Nanobody design against a Rhodobacterales cupin domain

The target is a cupin domain-containing protein from Rhodobacterales, and the sequence used may be one domain of it. Its site combines a face of β-strands with neighboring loops, and the binder is a 120-residue nanobody.

Target sequence: MTPRPTRNWTRQATRFRELRRLKLRPGAHASADDPRSPRSGTEAEEAHMERKKTDVETMTAGLVVGVTQSVKDTGMAALTPLHREVVKGLPRTAEQEVRVLFASLLPGDVTPYHSHRFPVTVYMLEGAFTLELDDHDPVVIGSGQVYVEPAGINMTGSNAGDVPARMALFYVCEPGAPFADPAPRS

Starting nanobody: QVQLVETGGGLVQAGGSLRLSCAASGNVDGFFLTGWFRQAPGKQRELVAAITRGGVTNYADSVKGRFTISRDNTKGSVYLQMNSLKPEDTAVYYCAAASRYSERIGEGYWGRGTQVTVSS

Predicted structure:
């Protein structure tokens, strides 16, 4: 085993930029490091805000369900479509597994060269993720965007930006399947 | 065994141009994301520009429109064309690369750096 020459690109630059970014980030929430954030404390806050909102619509972005589209006080939610796609290669077994993962790539991080046996839906929470599939044009997936990684195609992902890239991954697979397979060196 | 070597630094008047080159020795097949960082005395090292194997680029806000990163996929060389240089651009410039075959995410390679000095 041959040791690599080592100066960790992402450790040095990332630590400085992340510390600086954390100090410069105005109270944006959306920490996928806490995906279990049940709204229990938030529900109390929302109920409190509701009492303060005896005025019709005062509102705070998003507190009336969706900043650009709102549900009228009829009890129905407004829906904003984010993505719709007909896909190939979902599992055809009698039972399937739904797997939800969080991924975080620091600036300069590169994934292994890999593929997935089934499609993977990416919902980008923060930053941008550059995805390069073999024989396809590169794709840059920014915050709030959705991309479906196709089954069976070798790919490499990276964070070429200067803030963390954070995403939720939704994977419908055969029960117990690995998330990814390594691709052959080229 | 892979080493990165920067060339093209030097002294230039404000408003001038320089072209930095980054050459790698050894096996570069896995290099996927390559970039330029700079560090001025007493300051933190900062990202200047990055480019992926597929040609996707990103730039620090302070250099957008003035600097251009490019890659020669045949040689694996990476270049930074720096135009409209300002005294604030004075720093040691480092080339860095990350591989898609690394055992650990976050591992990478760094050059020794090249000095760029922009005089008023």
């Amino acid at each position: 085993m041959t040791p690599r020459p080592t100066r960790n690109w992402t450790r040095q630059a990332t630590r400085f930029r992340e510390l600086r970014r954390l100090k410069l980030r105005p109270g944006a929430h959306a920490s996928a490091d806490d995906p279990r954030s049940p709204r229990s404390g938030t529900e109390a806050e929302e109920a409190h805000m509701e009492r303060k909102k005896t005025d019709v619509e005062t509102m705070t972005a998003g507190l009336v369900v969706g900043v650009t589209q709102s549900v009228k006080d009829t009890g129905m939610a407004a829906l904003t479509p984010l993505h719709r796609e007909v896909v190939k290669g979902l599992p055809r077994t009698a039972e399937q597994e739904v797997r939800v993962l969080f991924a975080s790539l620091l600036p300069g991080d590169v994934t292994p060269y890999h593929s997935h046996r089934f499609p993977v839906t990416v919902y980008m929470l923060e930053g941008a993720f550059t995805l390069e599939l073999d024989d396809h044009d590169p794709v840059v997936i920014g915050s709030g965007q959705v991309y479906v990684e196709p089954a069976g195609i070798n790919m490499t992902g990276s964070n070429a930006g200067d803030v963390p890239a954070r995403m939720a991954l939704f994977y419908v697979c055969e029960p117990g399947a690995p998330f990814a397979d390594p691709a052959p060196r080229s | 065994q892979v080493q990165l070597v920067e060339t093209g630094g030097g002294l230039v008047q404000a408003g001038g141009s320089l072209r930095l080159s980054c050459a790698a020795s050894g096996n570069v097949d896995g290099f996927f994301l390559t970039g330029w960082f700079r560090q001025a005395p007493g300051k933190q090292r900062e990202l200047v520009a990055a480019i992926t194997r597929g040609g996707v680029t990103n730039y620090a806000d302070s250099v957008k429109g003035r600097f251009t990163i490019s890659r020669d996929n045949t040689k694996g060389s990476v270049y930074l064309q720096m135009n409209s240089l300002k005294p604030e651009d004075t720093a040691v410039y480092y080339c860095a690369a990350a591989s898609r075959y690394s055992e650990r995410i976050g591992e990478g390679y760094w050059g020794r750096g090249t000095q760029v000095t922009v005089s008023s």

Residues are numbered sequentially along each chain, not by an antibody scheme. Initially, the binder's CDR1 and CDR2 meet target strand residues such as E132 and the loop around A160, while CDR3 runs along the target loop from D109 to Y113. All structures and binding outcomes are computed, and none has been tested experimentally. Each round modifies the incumbent, the best design so far, and is compared with it.

Round 1. Binder G54→R in CDR2 is paired with Y101→R in CDR3. G54 makes a backbone hydrogen bond to target E132, while Y101 packs against target Y113 and R185 and hydrogen-bonds to the S186 backbone. With these changes, predicted affinity falls, and neither is kept. R54 retains its bond and adds contacts with target L133, H136 and P138, but R101 has no stable partner. Losing the aromatic contact may outweigh those additions, although the changes are not separated.

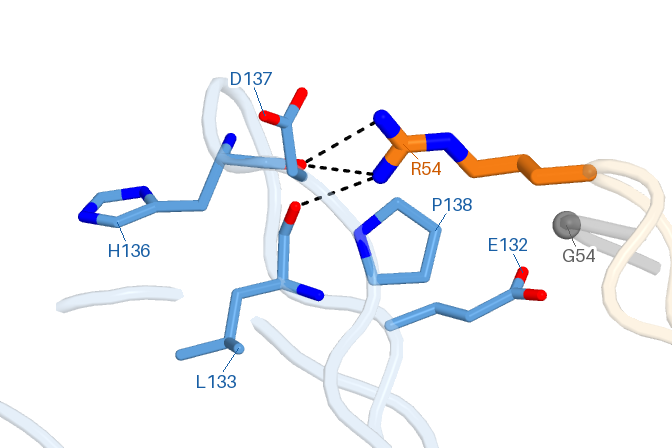
Binder G54→R with target E132, L133, H136 and P138; in close-ups the old side chain is gray, the new one orange and target residues blue. These views use one predicted model apiece and draw its polar contacts as dashes; some don't hold up in repeat predictions, and the text doesn't count them.

Round 2. S99→D alters a binder CDR3 residue that only grazes target V110. Predicted binding goes down sharply, and serine stays. Aspartate also grazes V110, but the binder moves, and its L33, F37 and A96 lose contact with target W9. A charged group may be poorly accommodated beside this nonpolar target residue.

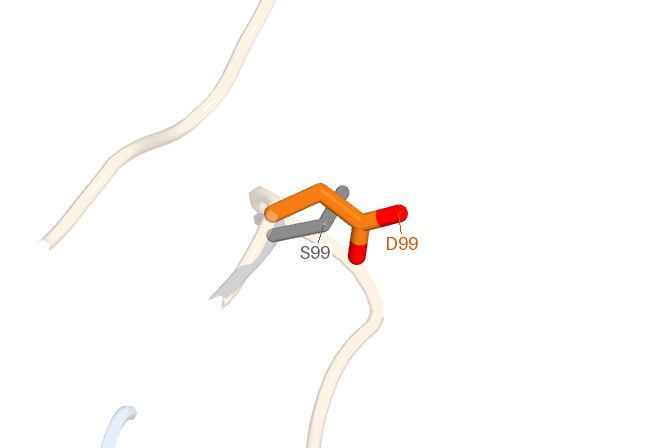
Overlay of binder S99→D, with no target residue close enough to draw.

Round 3. R104→N shortens and neutralizes a binder CDR3 residue with no consistent target contact. The prediction is that this greatly weakens binding, so the incumbent stands. No reliable binding arrangement emerges, and the contacts do not explain why.

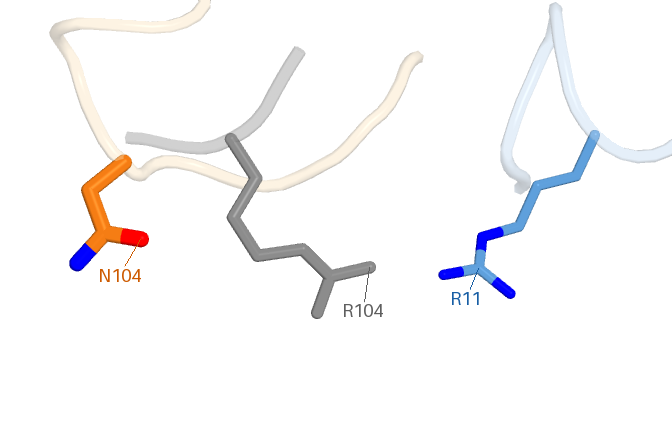
Overlay of binder R104→N with target R11.

Round 4. Binder F32→H in CDR1 accompanies E103→P in CDR3. F32 rests against target V110, E132, T156 and S158, whereas E103 has no lasting partner. The sequence containing both is predicted to bind more tightly and becomes the incumbent. In a shifted pose, H32 keeps the first three contacts and hydrogen-bonds to E132, while P103 stays clear of the target. Binder Y109 and W110 lose contact with target P5 and R7, respectively. A polar ring may suit the glutamate better, and proline may stiffen CDR3, but neither can be credited alone.

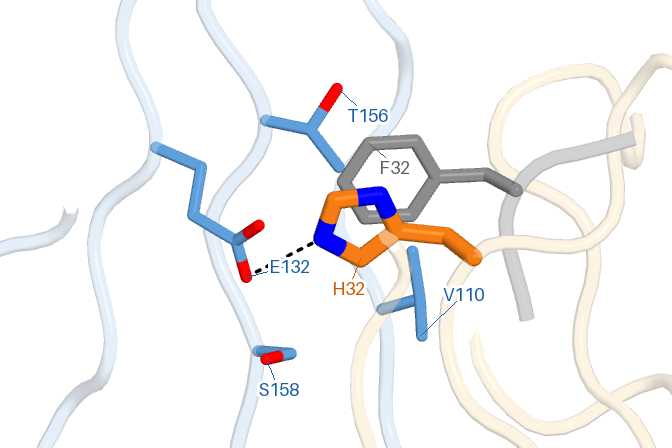
Binder F32→H with target V110, E132, T156 and S158.

Round 5. Binder R104→N is applied to the new incumbent, where the arginine still lacks a stable target partner. With this change, predicted affinity falls steeply, and arginine is retained. The binder repositions, and N104 finds no partner either. The repeated result suggests an indirect role for R104, perhaps in shaping CDR3.

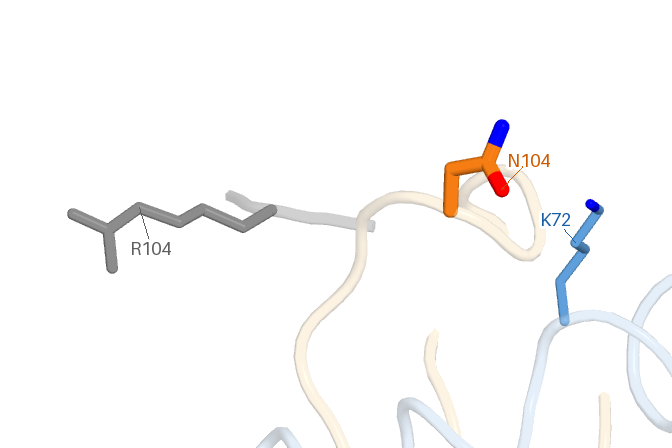
Overlay of binder R104→N with target K72.

Round 6. G108→K adds a long, positive side chain at a binder CDR3 position that makes no regular target contact. Predicted binding stays about the same, and the incumbent is unchanged. The pose adjusts, with the lysine touching the target's own G108 and forming a salt bridge to target D109. The cost of desolvating the charges and ordering the lysine may cancel the attraction.

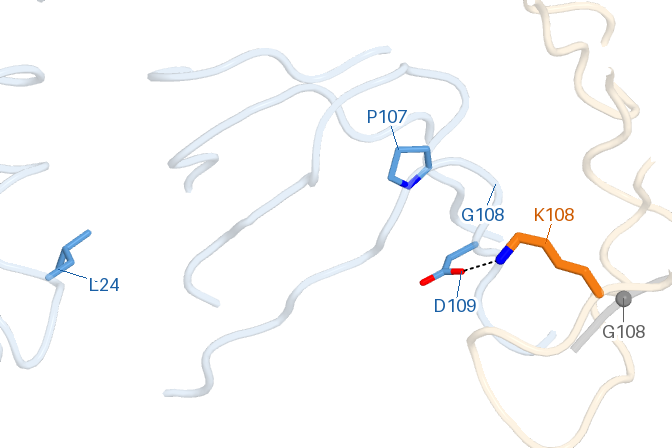
Binder G108→K with target L24, P107, G108 and D109.

Round 7. Binder G54→L is combined with S99→A. The glycine backbone bonds to target E132, and the serine lightly touches target V110. The pair is expected to weaken binding greatly and is dropped. The complex cannot be modelled with confidence. Leucine may strain the CDR2 turn, or CDR3 may need the serine hydroxyl; this round cannot distinguish the two.

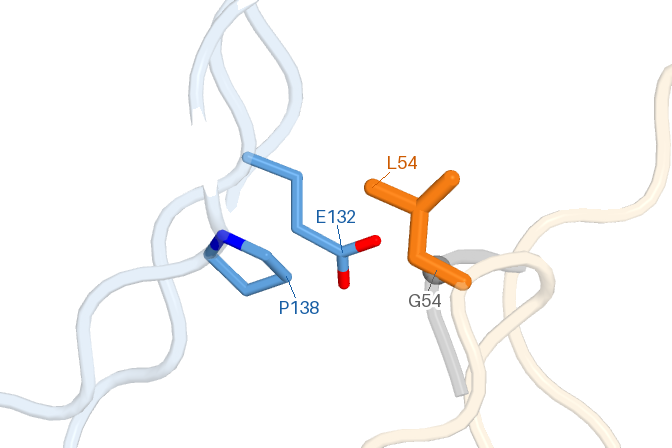
Overlay of binder G54→L with target E132 and P138.

Round 8. A98→Y and R104→Y place two aromatic rings in the binder's CDR3. A98 sits against target V110, while R104 has no persistent contact. This sequence is predicted to bind much more loosely and is discarded. No dependable pose is found. Tyrosine could crowd V110, but position 104 has already proved sensitive, so the cause is unresolved.

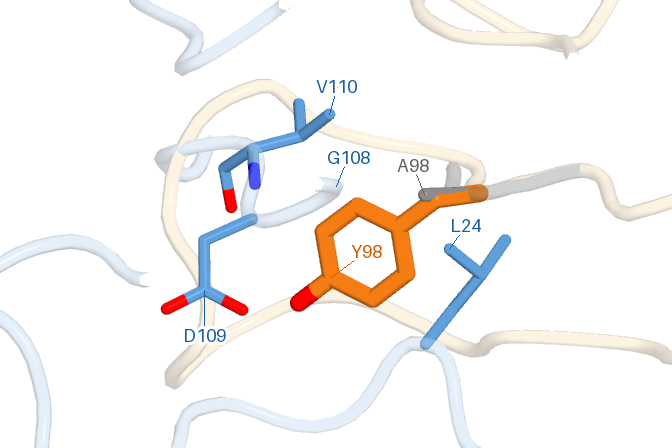
Overlay of binder A98→Y with target L24, G108, D109 and V110.

Round 9. Binder N58→D in CDR2 is paired with G106→L in CDR3. N58 hydrogen-bonds to the target A160 backbone and lies against A160 and G161, while G106 brushes target D109. With both changes, predicted affinity falls sharply, and neither is adopted. The binder's placement becomes uncertain. Aspartate would bring negative charge near target D162, and leucine could distort CDR3; either might be responsible.

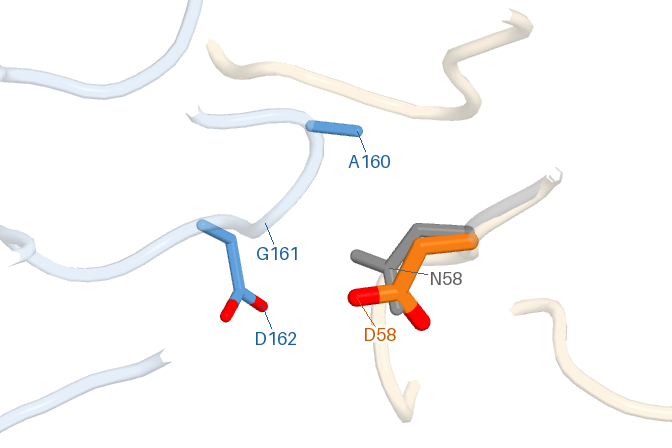
Overlay of binder N58→D with target A160, G161 and D162.

Round 10. N58→G removes the binder side chain that bonds to target A160 and packs against A160 and G161. Predicted binding goes up, making this variant the incumbent. G58 only grazes A160, but the pose changes: binder framework residue A60 now packs against target D162, and binder D61 makes a backbone hydrogen bond to it. Removing bulk probably lets the framework approach this loop, a benefit that appears to outweigh both the lost bond and the closeness of the two aspartates.

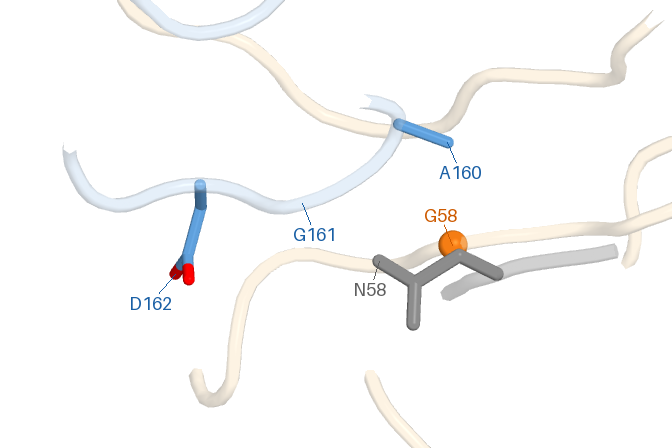
Binder N58→G with target A160, G161 and D162.

Round 11. A50→W enlarges a binder CDR2 residue that packs against target A160. The prediction is that binding weakens greatly, so alanine remains. No credible complex is obtained. The indole ring probably cannot fit where two alanines meet, consistent with this target loop favoring small neighbors.

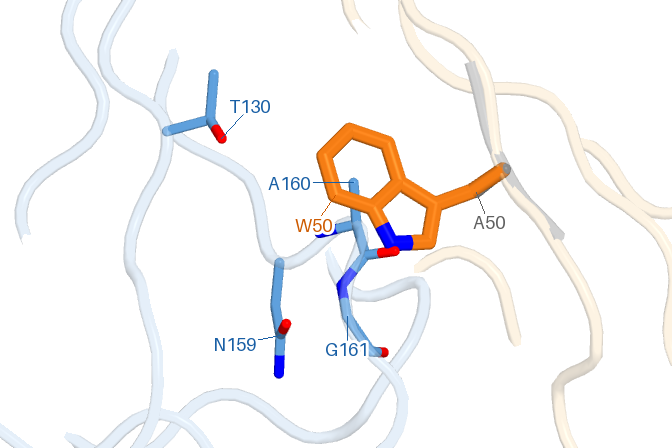
Overlay of binder A50→W with target T130, N159, A160 and G161.

Round 12. R100→F replaces a binder CDR3 residue that lies against target Y113 and T156 and shares a backbone-to-backbone hydrogen bond with Y113. The resulting sequence is predicted to bind far more loosely and is rejected. Its pose is not reliably defined. Phenylalanine could in principle make the same backbone bond, so the arginine's flexible reach or charge probably matters.

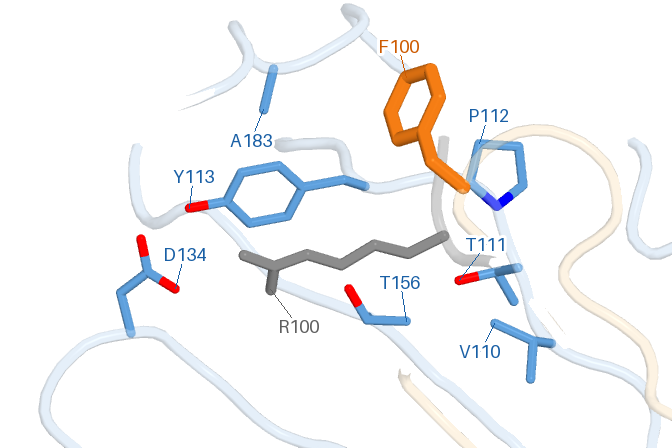
Overlay of binder R100→F with target P112, Y113, D134 and T156.

Round 13. G106→D adds an acidic side chain where the binder's CDR3 skims target D109. With this change, predicted affinity falls, and glycine is kept. The binder shifts, D106 lightly touches target T10 and R11, and binder I105 loses its packing against target D109 and T111. Any side chain here may disturb the loop, and repulsion from D109 could add to the effect.

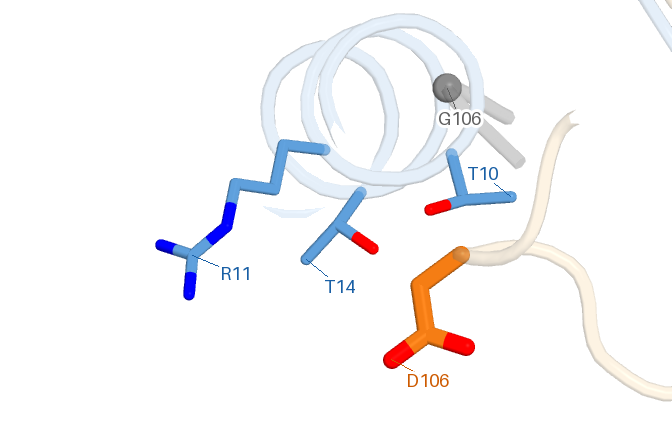
Overlay of binder G106→D with target T10, R11 and T14.

Round 14. Binder R53→L in CDR2 accompanies Y101→S. R53 has marginal contact with target E132, while Y101 packs against target Y113 and R185. Predicted binding goes down, and the incumbent holds. L53 remains marginal and S101 disengages. In the altered pose, binder H32, R100 and P103 gain hydrogen bonds to target E132, T156 and V110, respectively. However, binder R100 loses its backbone bond to Y113, and binder I105 leaves target D109 and T111. As in round 1, losing the tyrosine is a plausible but unisolated cause.

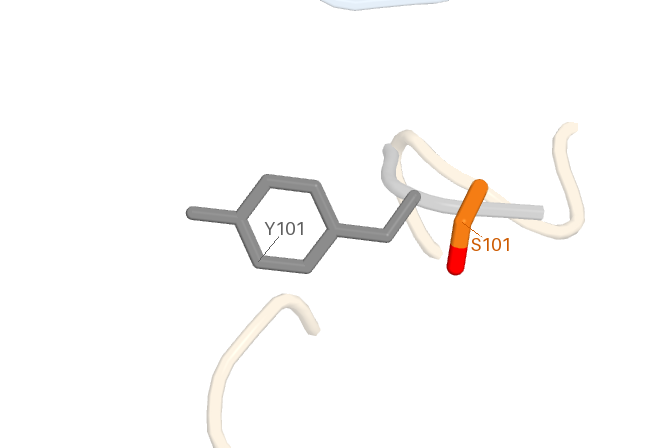
Overlay of binder Y101→S, with no target residue close enough to draw.

Round 15. Binder H32→F restores the starting residue, alongside R53→H. H32 contacts target V110, E132 and T156, and R53 just reaches E132. The pair is expected to weaken binding and is not carried forward. The pose moves, yet both positions keep the same partners, so contacts offer little explanation. Both changes may reduce polar complementarity with E132.

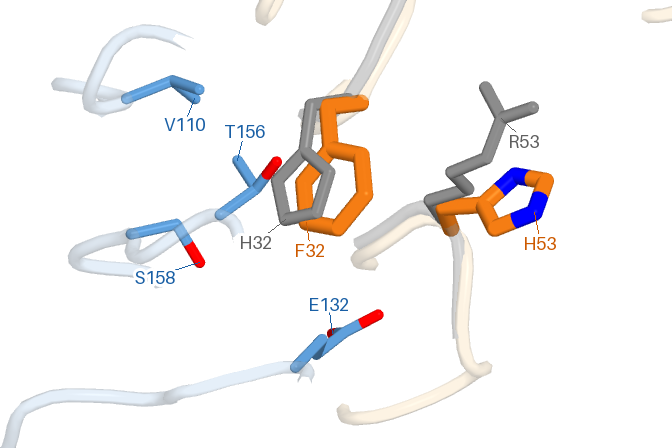
Binder H32→F and R53→H with target V110, E132, T156 and S158.

Round 16. R104→Y is made alone, at a binder position still without a steady target partner. This sequence is predicted to bind much more loosely, and arginine stays. No trustworthy pose results. This change could therefore account for round 8 by itself, leaving A98→Y unjudged. Neither asparagine nor tyrosine replaces the arginine, which supports an indirect structural or electrostatic role.

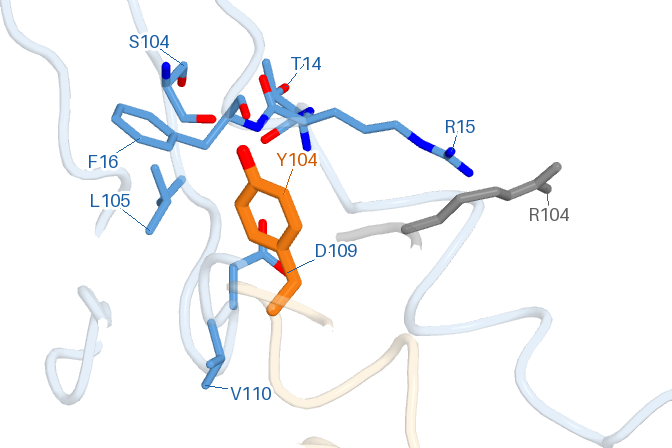
Overlay of binder R104→Y with target R15, F16, D109 and V110.

Round 17. G106→L is combined with Y109→F in the binder's CDR3. G106 lies at the edge of target D109, and binder Y109 has no stable contact. With these changes, predicted affinity falls greatly, and both are discarded. The binding arrangement is again uncertain. Every variant replacing G106 fares worse, suggesting that the loop needs glycine, although leucine is never tested alone.

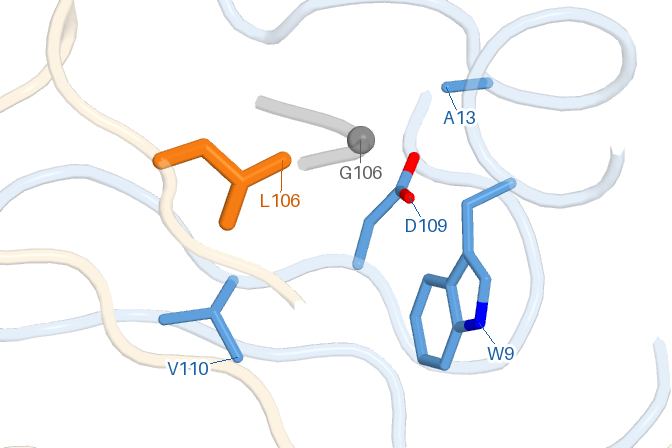
Overlay of binder G106→L with target W9, A13, D109 and V110.

The best design comes from round 10 and carries F32→H, N58→G and E103→P. It has a confidently modelled interface and is predicted to bind far better than the starting nanobody.

Final nanobody: QVQLVETGGGLVQAGGSLRLSCAASGNVDGFHLTGWFRQAPGKQRELVAAITRGGVTGYADSVKGRFTISRDNTKGSVYLQMNSLKPEDTAVYYCAAASRYSPRIGEGYWGRGTQVTVSS

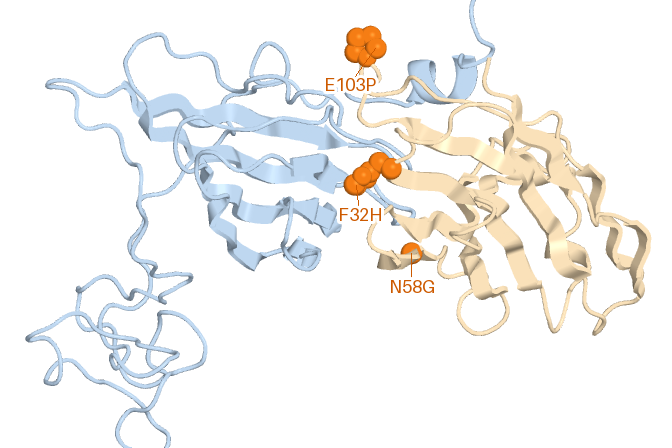
The final complex, with the target pale blue, the binder pale orange and side chains that differ from the start as orange spheres.

The predictions favor a binder that covers three parts of this target. At target E132, they favor polar partners: binder T52 and the G54 backbone supply hydrogen bonds, and H32 lies alongside, although its benefit is seen only together with P103. Nearby, binder V56 packs against target T130 and P138. At the target loop from A160 to D162, they favor small residues at binder positions 50 and 58, with framework L47, A60 and D61 meeting D162. Along the target loop from G108 to Y113, they favor nonpolar packing from binder L33, A98 and I105, a long, flexible R100 bonded through its backbone to Y113, and probably an aromatic Y101 against Y113 and R185.

The predictions disfavor bulk at binder position 50, phenylalanine at 100, acidic residues at 99 and 106, and the tested replacements of R104, despite its lack of direct contact. An added salt bridge or hydrogen bond does not by itself ensure better predicted binding; close fit and an undisturbed CDR3 appear to matter more.